Substitutions in an antibody Fv modelled against a Sel1 repeat family protein

The target, a Sel1 repeat family protein from Bacteroidales, has the sequence: MTTSDKFHTSPAEEEKRHDGTEENACRLSDYYWERIDPENPSADPELAALLFKWTSAAARCHPDEYTYRLGTLYTCGVGCTKDTDKAVDLFVEAYGNGDWRGAQAVAAMLVDFLDSNPDLPAGERDRVEAEIERWALWAEEMRRQDPL

The starting heavy and light variable domains are: VH: DVQLQESGPSLVKPSQTLSLTCSVTGDSIDNRMWSWIRKFPGNRLEYMGYVSFDGKTEYNPSLKSRISITRDTSKNQYYLDLNSVTTEDTATYYCANFQLDYWGQGTLVTVSA VL: DIVLTQSPATLSVTPGNSVSLSCRASQSGSLFAHWYQQKSHESPRLLIKATKNLQSGIPSRFSGSGSGTDFTLSINSVETEDFGMYFCQQADGYTLTFGGGTKLEIK

The two are predicted to dock like this:
């Protein structure tokens, strides 16, 4: 299978044929996800906007599979304004849907919160550290139950 | 499906050690972390502690000098030992996984002279 | 140490009406609360994980909300099977703490 065979039904053609149906939204989200530069996602603003658009649609239709991806887009501001509060909500939702990566992401975002708040009172800092560890343990327990 | 079942004595005398067993079916105990919780008369729940994948433990600080949680992977069981009990340790004891989505049925332990 | 204060201690409701159960933490820093139901002669059952996440098999009339130190469990159109005890729970250091509970009973 060549690269040209894959592009015979390009994303632009898919968007023309279908206006956000369940199956097309997932395929378009996957297509743009595979092409975004993770080190510089803003280098192609049109691609970033399309990735966000179709990931948002995919998460509405298949929340158990696309909620985590949408959270990462909000974390980095890919095709949207960066919104860490929204990202946390989506990662918690992904965790609740059984996606262990959601729990791992919550732990990571709490680490970033601590790093950004060096003046946090010692008692509050200790509670956040315990929360980080708990989310990490939850992620690890779920991951161990994943047969992959 | 994971199932948990507590077993042990229903009556223990003050100053003795309370020993309970949780038998686990439907999964290997090496695959999860496991907890003990108790419910006092008056409906107050207290988390007692857990044992992790590698056998390490974390205990409620109020119990740390008296509690031991251990496991036997060959029997697929884990255990609670609570030393030097008093009548204030009378409670229903539950075993559960770490995430608290699987619980045993609970066992009432009365501490009385 | 975190103390979770649940209110009211007892809530009487006519089936079909909606209710909200409150859980207040004594300290900020725990970002999420979990909710459990316990009916007479049963073990606790996890209803809601991480403030908002309804567990599999739990009816959609249950929902959770809150942030900071204030968390709420809501039940739309209470059914007779919903009566019993409700507990909130948060992380407390490397262990967990539970609220004192709210008894939901028929009015």
């Amino acid at each position: 299978m060549t690269t040209s065979d894959k592009f015979h039904t390009s994303p632009a053609e898919e968007e023309k044929r279908h206006d956000g149906t369940e199956e097309n939204a997932c395929r378009l989200s996957d297509y743009y996800w595979e092409r975004i530069d993770p080190e510089n996602p803003s280098a192609d603003p049109e691609l970033a906007a399309l990735l966000f658009k179709w990931t948002s649609a995919a998460a509405r239709c298949h929340p158990d599979e696309y909620t985590y991806r949408l959270g990462t887009l909000y974390t980095c501001g890919v095709g949207c304004t960066k919104d860490t509060d929204k990202a946390v909500d989506l990662f918690v939702e992904a965790y609740g849907n059984g996606d262990w990566r959601g729990a791992q992401a919550v732990a990571a975002m709490l680490v970033d919160f601590l790093d950004s708040n060096p003046d946090l009172p010692a008692g509050e800092r200790d509670r956040v550290e315990a929360e980080i560890e708990r989310w990490a343990l939850w992620a690890e327990e779920m991951r161990r139950q994943d047969p992959l | 499906d994971v199932q948990l079942q507590e077993s042990g004595p229903s009556l223990v005398k003050p100053s003795q050690t309370l020993s309970l067993t949780c038998s686990v079916t439907g999964d290997s105990i090496d695959n999860r972390m496991w907890s003990w919780i108790r419910k006092f008369p008056g409906n107050r729940l207290e988390y007692m502690g857990y044992v992790s994948f590698d056998g390490k433990t974390e205990y409620n600080p109020s119990l740390k000098s008296r509690i031991s949680i251990t496991r036997d992977t060959s029997k697929n069981q884990y255990y609670l030992d609570l030393n030097s009990v008093t009548t204030e340790d009378t409670a229903t004891y539950y075993c559960a996984n770490f995430q608290l989505d699987y619980w045993g049925q609970g066992t009432l332990v009365t501490v009385s002279a | 140490d975190i103390v979770l204060t649940q209110s009211p201690a007892t809530l009487s409701v006519t089936p079909g009406n909606s209710v909200s159960l409150s859980c207040r933490a004594s300290q900020s820093g725990s970002l999420f609360a979990h909710w459990y139901q316990q009916k007479s002669h049963e073990s606790p059952r996890l209803l809601i994980k991480a403030t908002k996440n309804l567990q599999s098999g739990i009816p959609s009339r249950f929902s959770g909300s809150g942030s900071g130190t204030d968390f709420t469990l809501s039940i739309n159109s209470v059914e007779t099977e919903d009566f019993g005890m409700y507990f909130c729970q948060q992380a407390d250091g490397y262990t967990l703490t539970f609220g004192g509970g709210t008894k939901l009973e028929i009015k």

The site is helical. In the starting model, the heavy chain meets target L137, W138, E140, E141, R144 and Q145, while the light chain reaches target V92, R127, R134 and W135, among others. Numbering runs sequentially along each chain rather than following an antibody scheme. All structures and binding outcomes here are computed, not measured. Each candidate is compared with its parent, the best design up to that point.

The predicted outcome of heavy Q99N for engagement of the target is a loss. In CDR-H3, the glutamine lies against target W138 and hydrogen bonds to Y95 and E141. Asparagine keeps the E141 bond and forms one to W138, but loses Y95, suggesting that the shorter amide cannot span the same distance. Glutamine is retained.

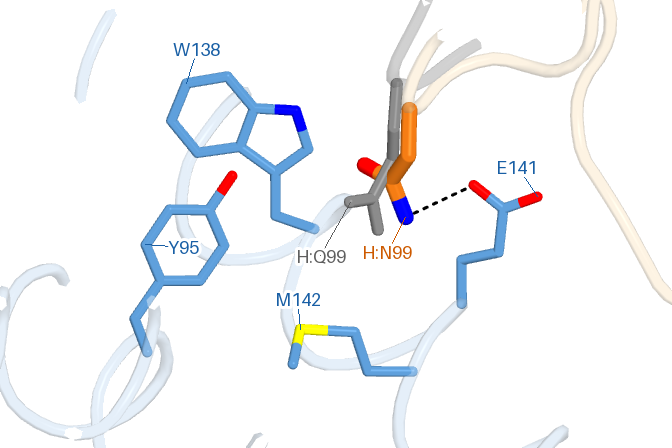
Heavy Q99N beside target Y95, W138, E141 and M142, with the old side chain gray, the new one orange and target residues blue. Only one of the repeated predictions is pictured each time, with dashes for its possible hydrogen bonds; the text follows the consensus of the predictions, so the two can differ.

The heavy F53D variant's predicted affinity decreases sharply. The CDR-H2 phenylalanine rests against target E140, E141 and R144, whereas the aspartate variant cannot be placed reliably. Its contacts are therefore unknown, but exchanging a broad ring for a negative charge beside these glutamates is a plausible cause. The parent stands.

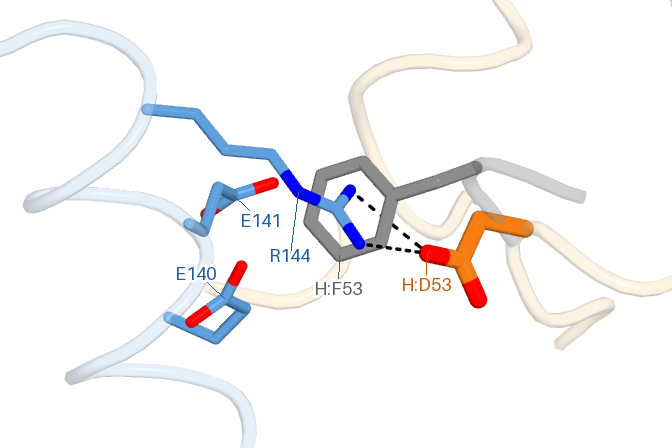
Heavy F53D with target E140, E141 and R144.

Following heavy R32Y and heavy F98M, the binder is expected to bind more tightly. In CDR-H1, tyrosine gives up the arginine's hydrogen bond to target Q145 but lies against both Q145 and E141. In CDR-H3, methionine preserves the contact with target L137 and W138. Nearby, heavy N97 gains a hydrogen bond to target E141 and heavy Q99 to the backbone of target W138, although heavy D101 comes close to the like charge of E141. The loops may fit the helix better, but neither substitution can be credited alone. Both enter the new parent.

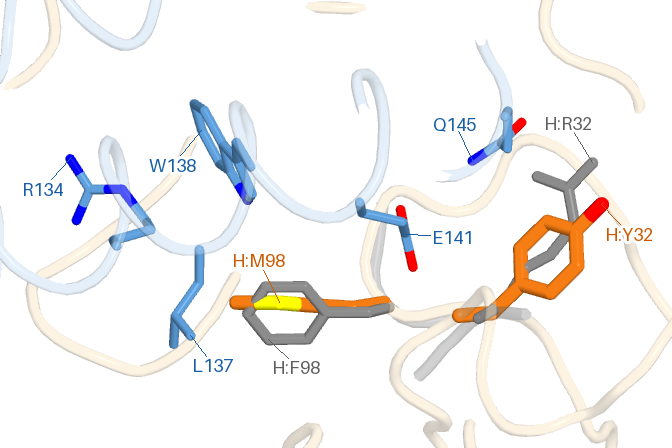
Heavy R32Y and F98M with target R134, L137, W138, E141 and Q145.

When the binder is modified through heavy Y32K and light A91V, its computed affinity falls steeply. Lysine touches target E141 without forming a salt bridge and loses Q145, while valine, in CDR-L3, meets target R134 and W138 as alanine does. Light Y94 gains a backbone hydrogen bond to target R134, but heavy N97 loses its bond to target E141, and heavy Q99 its bonds to target Y95 and the W138 backbone. Either substitution could be disturbing CDR-H3, and neither is kept.

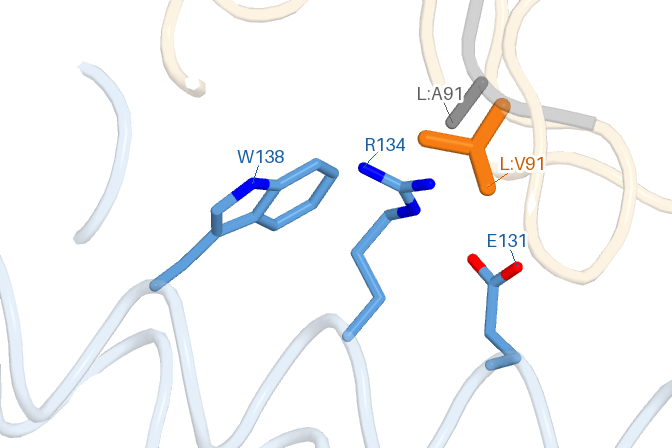
Light A91V with target E131, R134 and W138.

Judged against the parent, heavy F53Q confers diminished predicted binding. The ring here covers target L137, E140, E141 and R144, of which glutamine retains only R144. The binder shifts, making some new contacts but losing hydrogen bonds from heavy D30, N97 and Q99. Since a neutral replacement also fares poorly, the position probably needs the ring's broad surface, and phenylalanine stays.

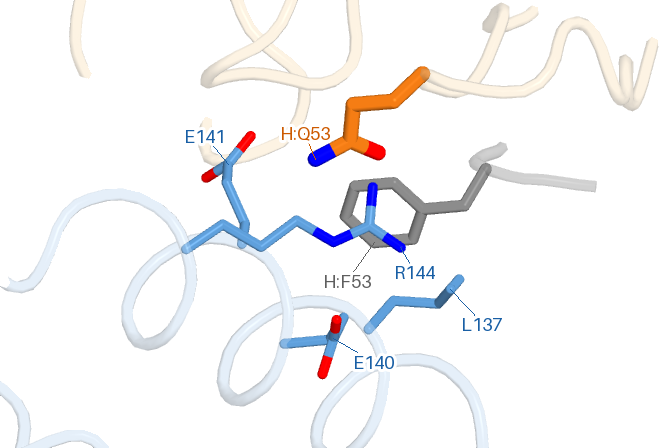
Heavy F53Q with target L137, E140, E141 and R144.

If light H34V is engineered into the binder, the target is predicted to find it a tighter partner. The histidine, at the end of CDR-L1, only grazes target Y95, and valine has no consistent contact. Elsewhere, light G93 gains a backbone hydrogen bond to target E131, while light A50 loses touch with target Y95. The benefit appears indirect, perhaps because a smaller side chain lets neighbouring loops settle differently. Valine is carried forward.

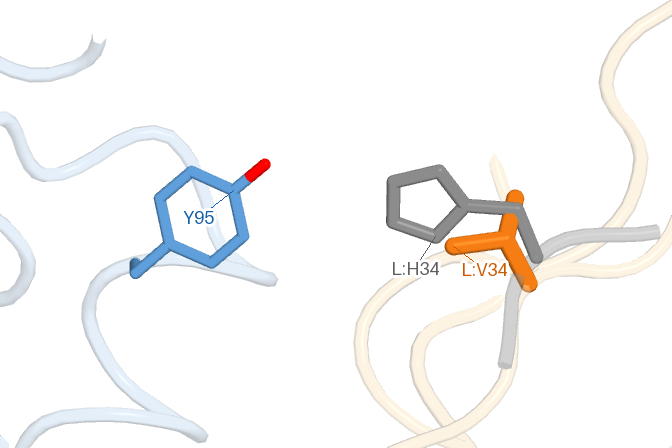
Light H34V with target Y95.

For engagement of the target, the modelled outcome of heavy Y50I with light L31R is a loss. Isoleucine in CDR-H2 gives up the tyrosine's contact with target L137. Arginine in CDR-L1 forms a salt bridge with target D89 and still touches V88, but loses the leucine's contact with V92. Heavy Q99 and light A91 also lose interactions with target W138, and light F32 with target Y95. The new charge pair apparently cannot offset these losses, whichever substitution causes them, and both are discarded.

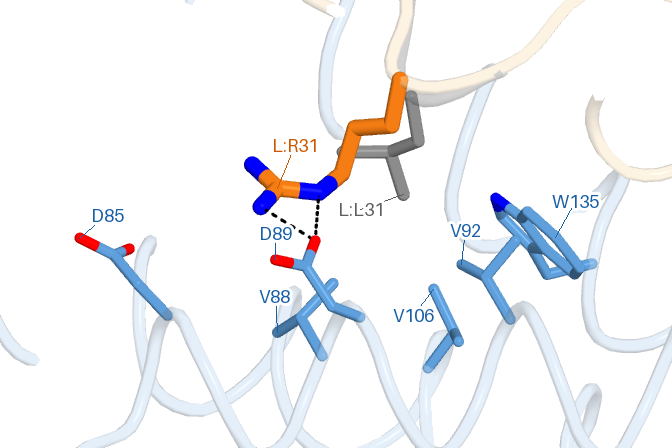
Light L31R with target D85, V88, D89, V92, V106 and W135.

The computed affinity of the variant carrying heavy F53T and light A91L decreases. Threonine, like glutamine before it, touches only target R144. Leucine keeps target R134 but exchanges W138 for E131. Although heavy M33 and M98 gain contacts, heavy Q99 loses its bonds to target Y95 and the W138 backbone, and light G93 its bond to target R134. Removing the ring could explain the result, so the leucine's share is uncertain. The parent is unchanged.

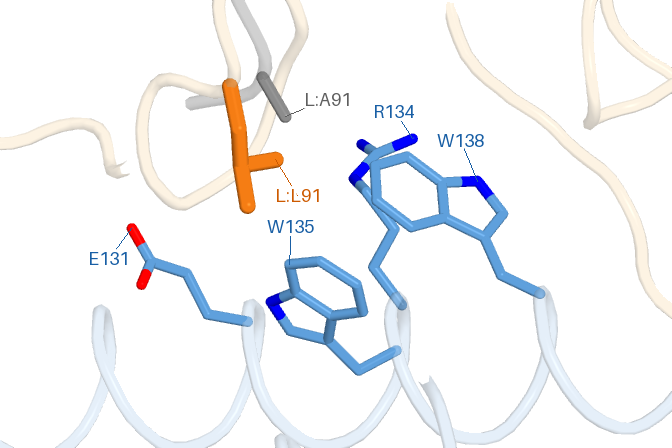
Light A91L with target E131, R134, W135 and W138.

Following light D92W, the binder is predicted to hold the target more tightly. The CDR-L3 aspartate makes only glancing contact with target R127 and E131, whereas tryptophan lies against R127. An indole offers arginine a broad face for nonpolar and possibly cation–π interactions, and removing an acid near E131 may also help. This candidate becomes the parent.

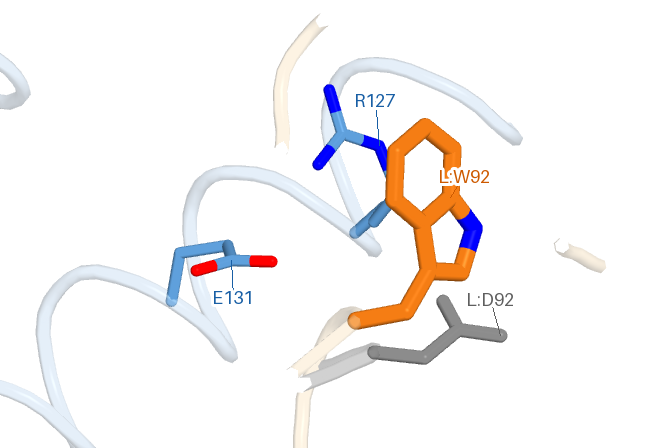
Light D92W with target R127 and E131.

With heavy Y102D and light K52R introduced together, modelled affinity falls substantially. The CDR-H3 tyrosine only brushes target Q145, but the CDR-L2 lysine lies against target E93 and forms a salt bridge with it. Neither replacement maintains a contact, and the binder moves on the target. Preserving a positive charge thus does not guarantee the salt bridge, although the aspartate could equally be what displaces the binder. Both are dropped.

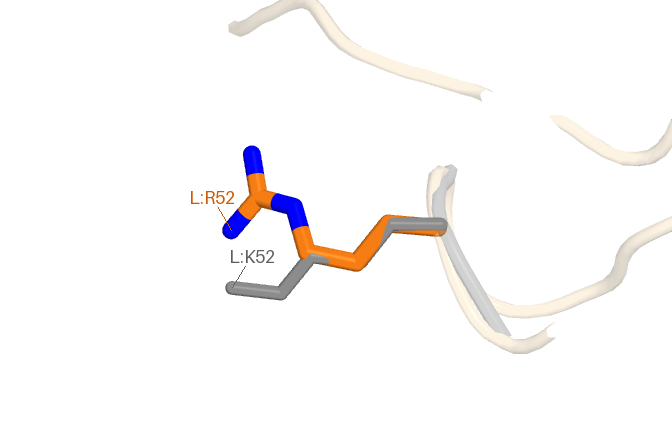
Light K52R, with the old binder laid onto the new pose and no target residue close enough to be drawn.

Relative to the parent, light Y94F confers essentially no change in predicted binding. Both CDR-L3 rings rest against target A130 and E133, but only tyrosine hydrogen bonds to E133. The hydroxyl therefore seems to add little, possibly because water can satisfy the same groups. With no gain, tyrosine remains.

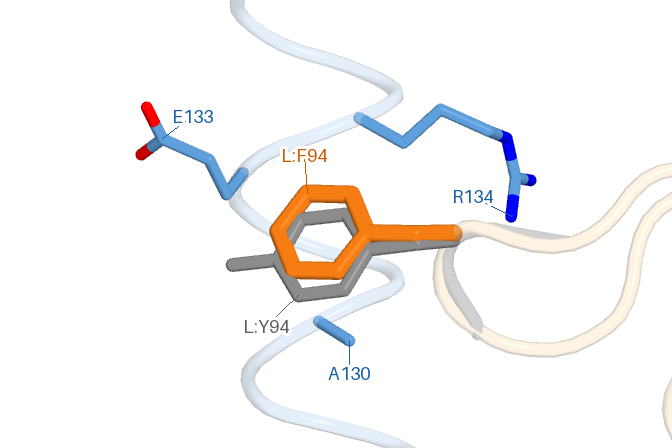
Light Y94F with target A130, E133 and R134.

If light A91P is built in, the target is expected to find the binder a looser partner. Proline touches target R134 and W138 just as alanine does, and heavy M98 gains contact with R134. However, light L31 loses target V88 and light Y94 no longer rests against target E133. As with valine and leucine, a larger residue here accompanies losses elsewhere, suggesting a tight space, and proline may also constrain the loop. Alanine is kept.

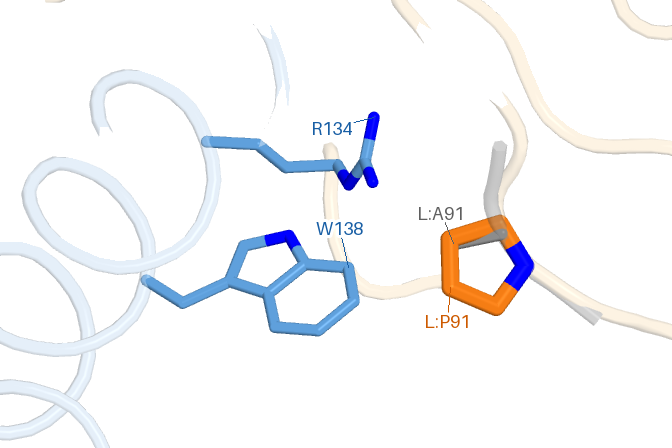
Light A91P with target R134 and W138.

The predicted outcome of heavy N31S is no appreciable change in engagement. Asparagine and serine alike only skim target E141, R144 and Q145 from CDR-H1, so the side chain probably contributes little. The substitution is not adopted.

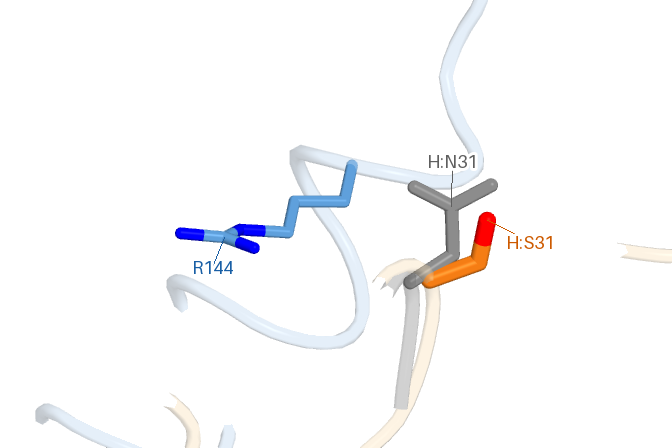
Heavy N31S with target R144.

The heavy Y102F variant's computed affinity is roughly maintained. The faint contact with target Q145 disappears, and neighbouring contacts are redistributed: heavy N31, M33 and F53 gain some, while heavy Y32 and M98 lose some. The hydroxyl appears dispensable, although this does not establish whether the ring matters. The parent stays.

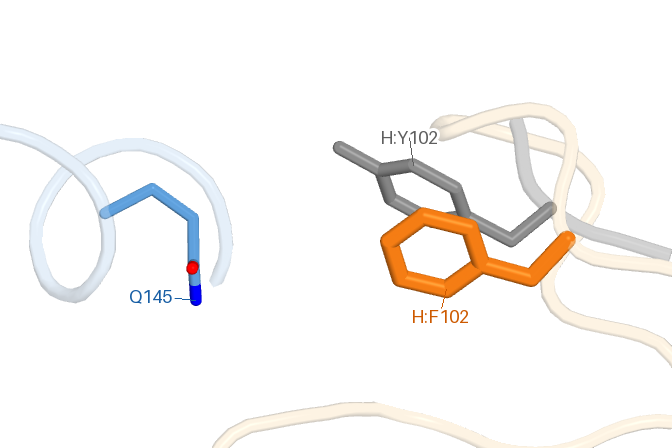
Heavy Y102F with target Q145.

Following heavy Y32L and heavy S52T, the binder is expected to bind about as tightly as the parent. Leucine preserves the tyrosine's contacts with target E141 and Q145, and threonine in CDR-H2 makes fuller contact with target L137 than serine does. Heavy position 32 may therefore need uncharged bulk rather than an aromatic ring, although opposing effects could be cancelling. Neither is carried forward.

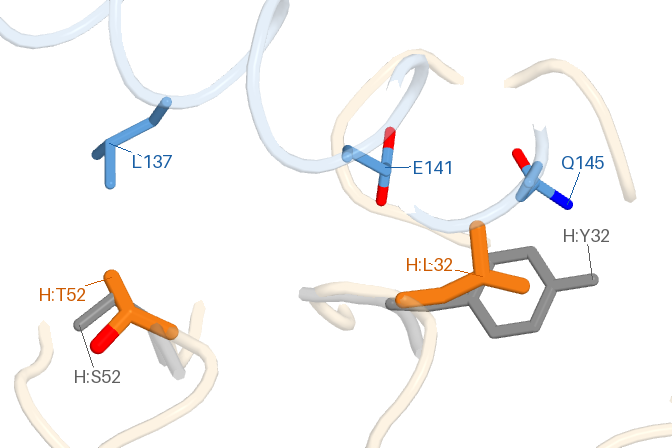
Heavy Y32L and S52T with target L137, E141 and Q145.

When the binder is altered through heavy F53W, its predicted affinity holds about steady. Tryptophan covers target E140, E141 and R144 as phenylalanine does. Set beside aspartate, glutamine and threonine, this suggests that an aromatic face suits the position, while a larger one adds nothing. Phenylalanine is retained.

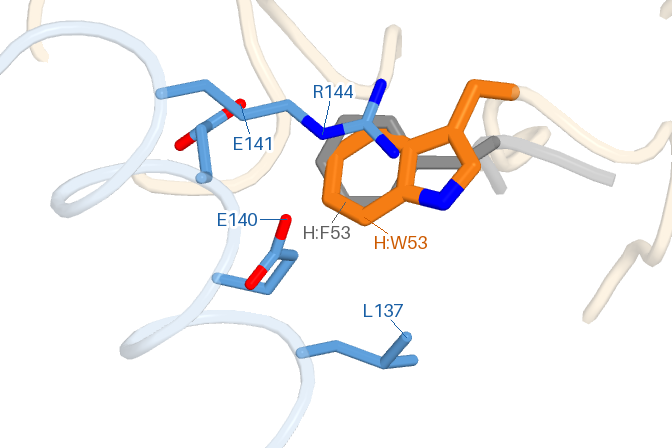
Heavy F53W with target L137, E140, E141 and R144.

The best design overall combines heavy R32Y and F98M with light H34V and D92W. Its interface is modelled with confidence, and it is predicted to bind far better than the starting Fv. Its sequences are: VH: DVQLQESGPSLVKPSQTLSLTCSVTGDSIDNYMWSWIRKFPGNRLEYMGYVSFDGKTEYNPSLKSRISITRDTSKNQYYLDLNSVTTEDTATYYCANMQLDYWGQGTLVTVSA VL: DIVLTQSPATLSVTPGNSVSLSCRASQSGSLFAVWYQQKSHESPRLLIKATKNLQSGIPSRFSGSGSGTDFTLSINSVETEDFGMYFCQQAWGYTLTFGGGTKLEIK

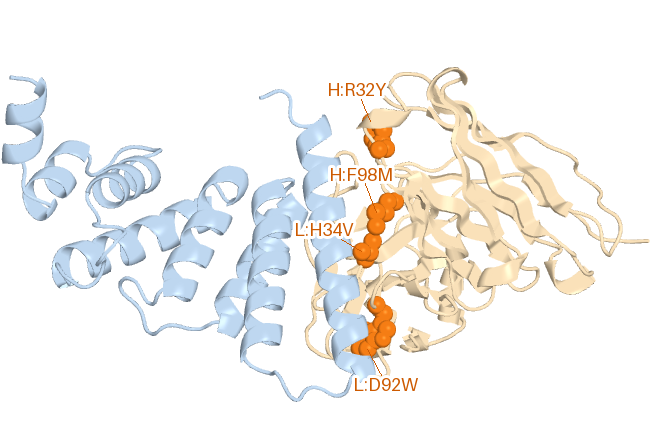
The final complex, with the target pale blue, the binder pale orange and side chains that differ from the start as orange spheres.

On the heavy chain, the predictions favor an aromatic residue at 53 across target E140, E141 and R144, and glutamine at 99, long enough to link target Y95 and E141 beside W138. Paired substitutions more tentatively support tyrosine or leucine at heavy 32, and methionine at heavy 98 and tyrosine at heavy 50 against target L137. On the light chain, they favor tryptophan at 92 against target R127, alanine at 91 beside target R134 and W138, and valine over histidine at 34, while tyrosine and phenylalanine serve equally at 94. Light L31, against target V88 and V92, and light K52, paired with target E93, are worth preserving, though neither is tested alone.

The predictions argue against small or polar replacements at heavy 53, especially an acid, against shortening heavy 99, and against proline and probably other added bulk at light 91. Although the site is rich in charged residues, no candidate that introduces a new charge improves on its parent. The models instead favor broad, uncharged side chains laid along the helices, with the hydrogen bonds of CDR-H3 left intact.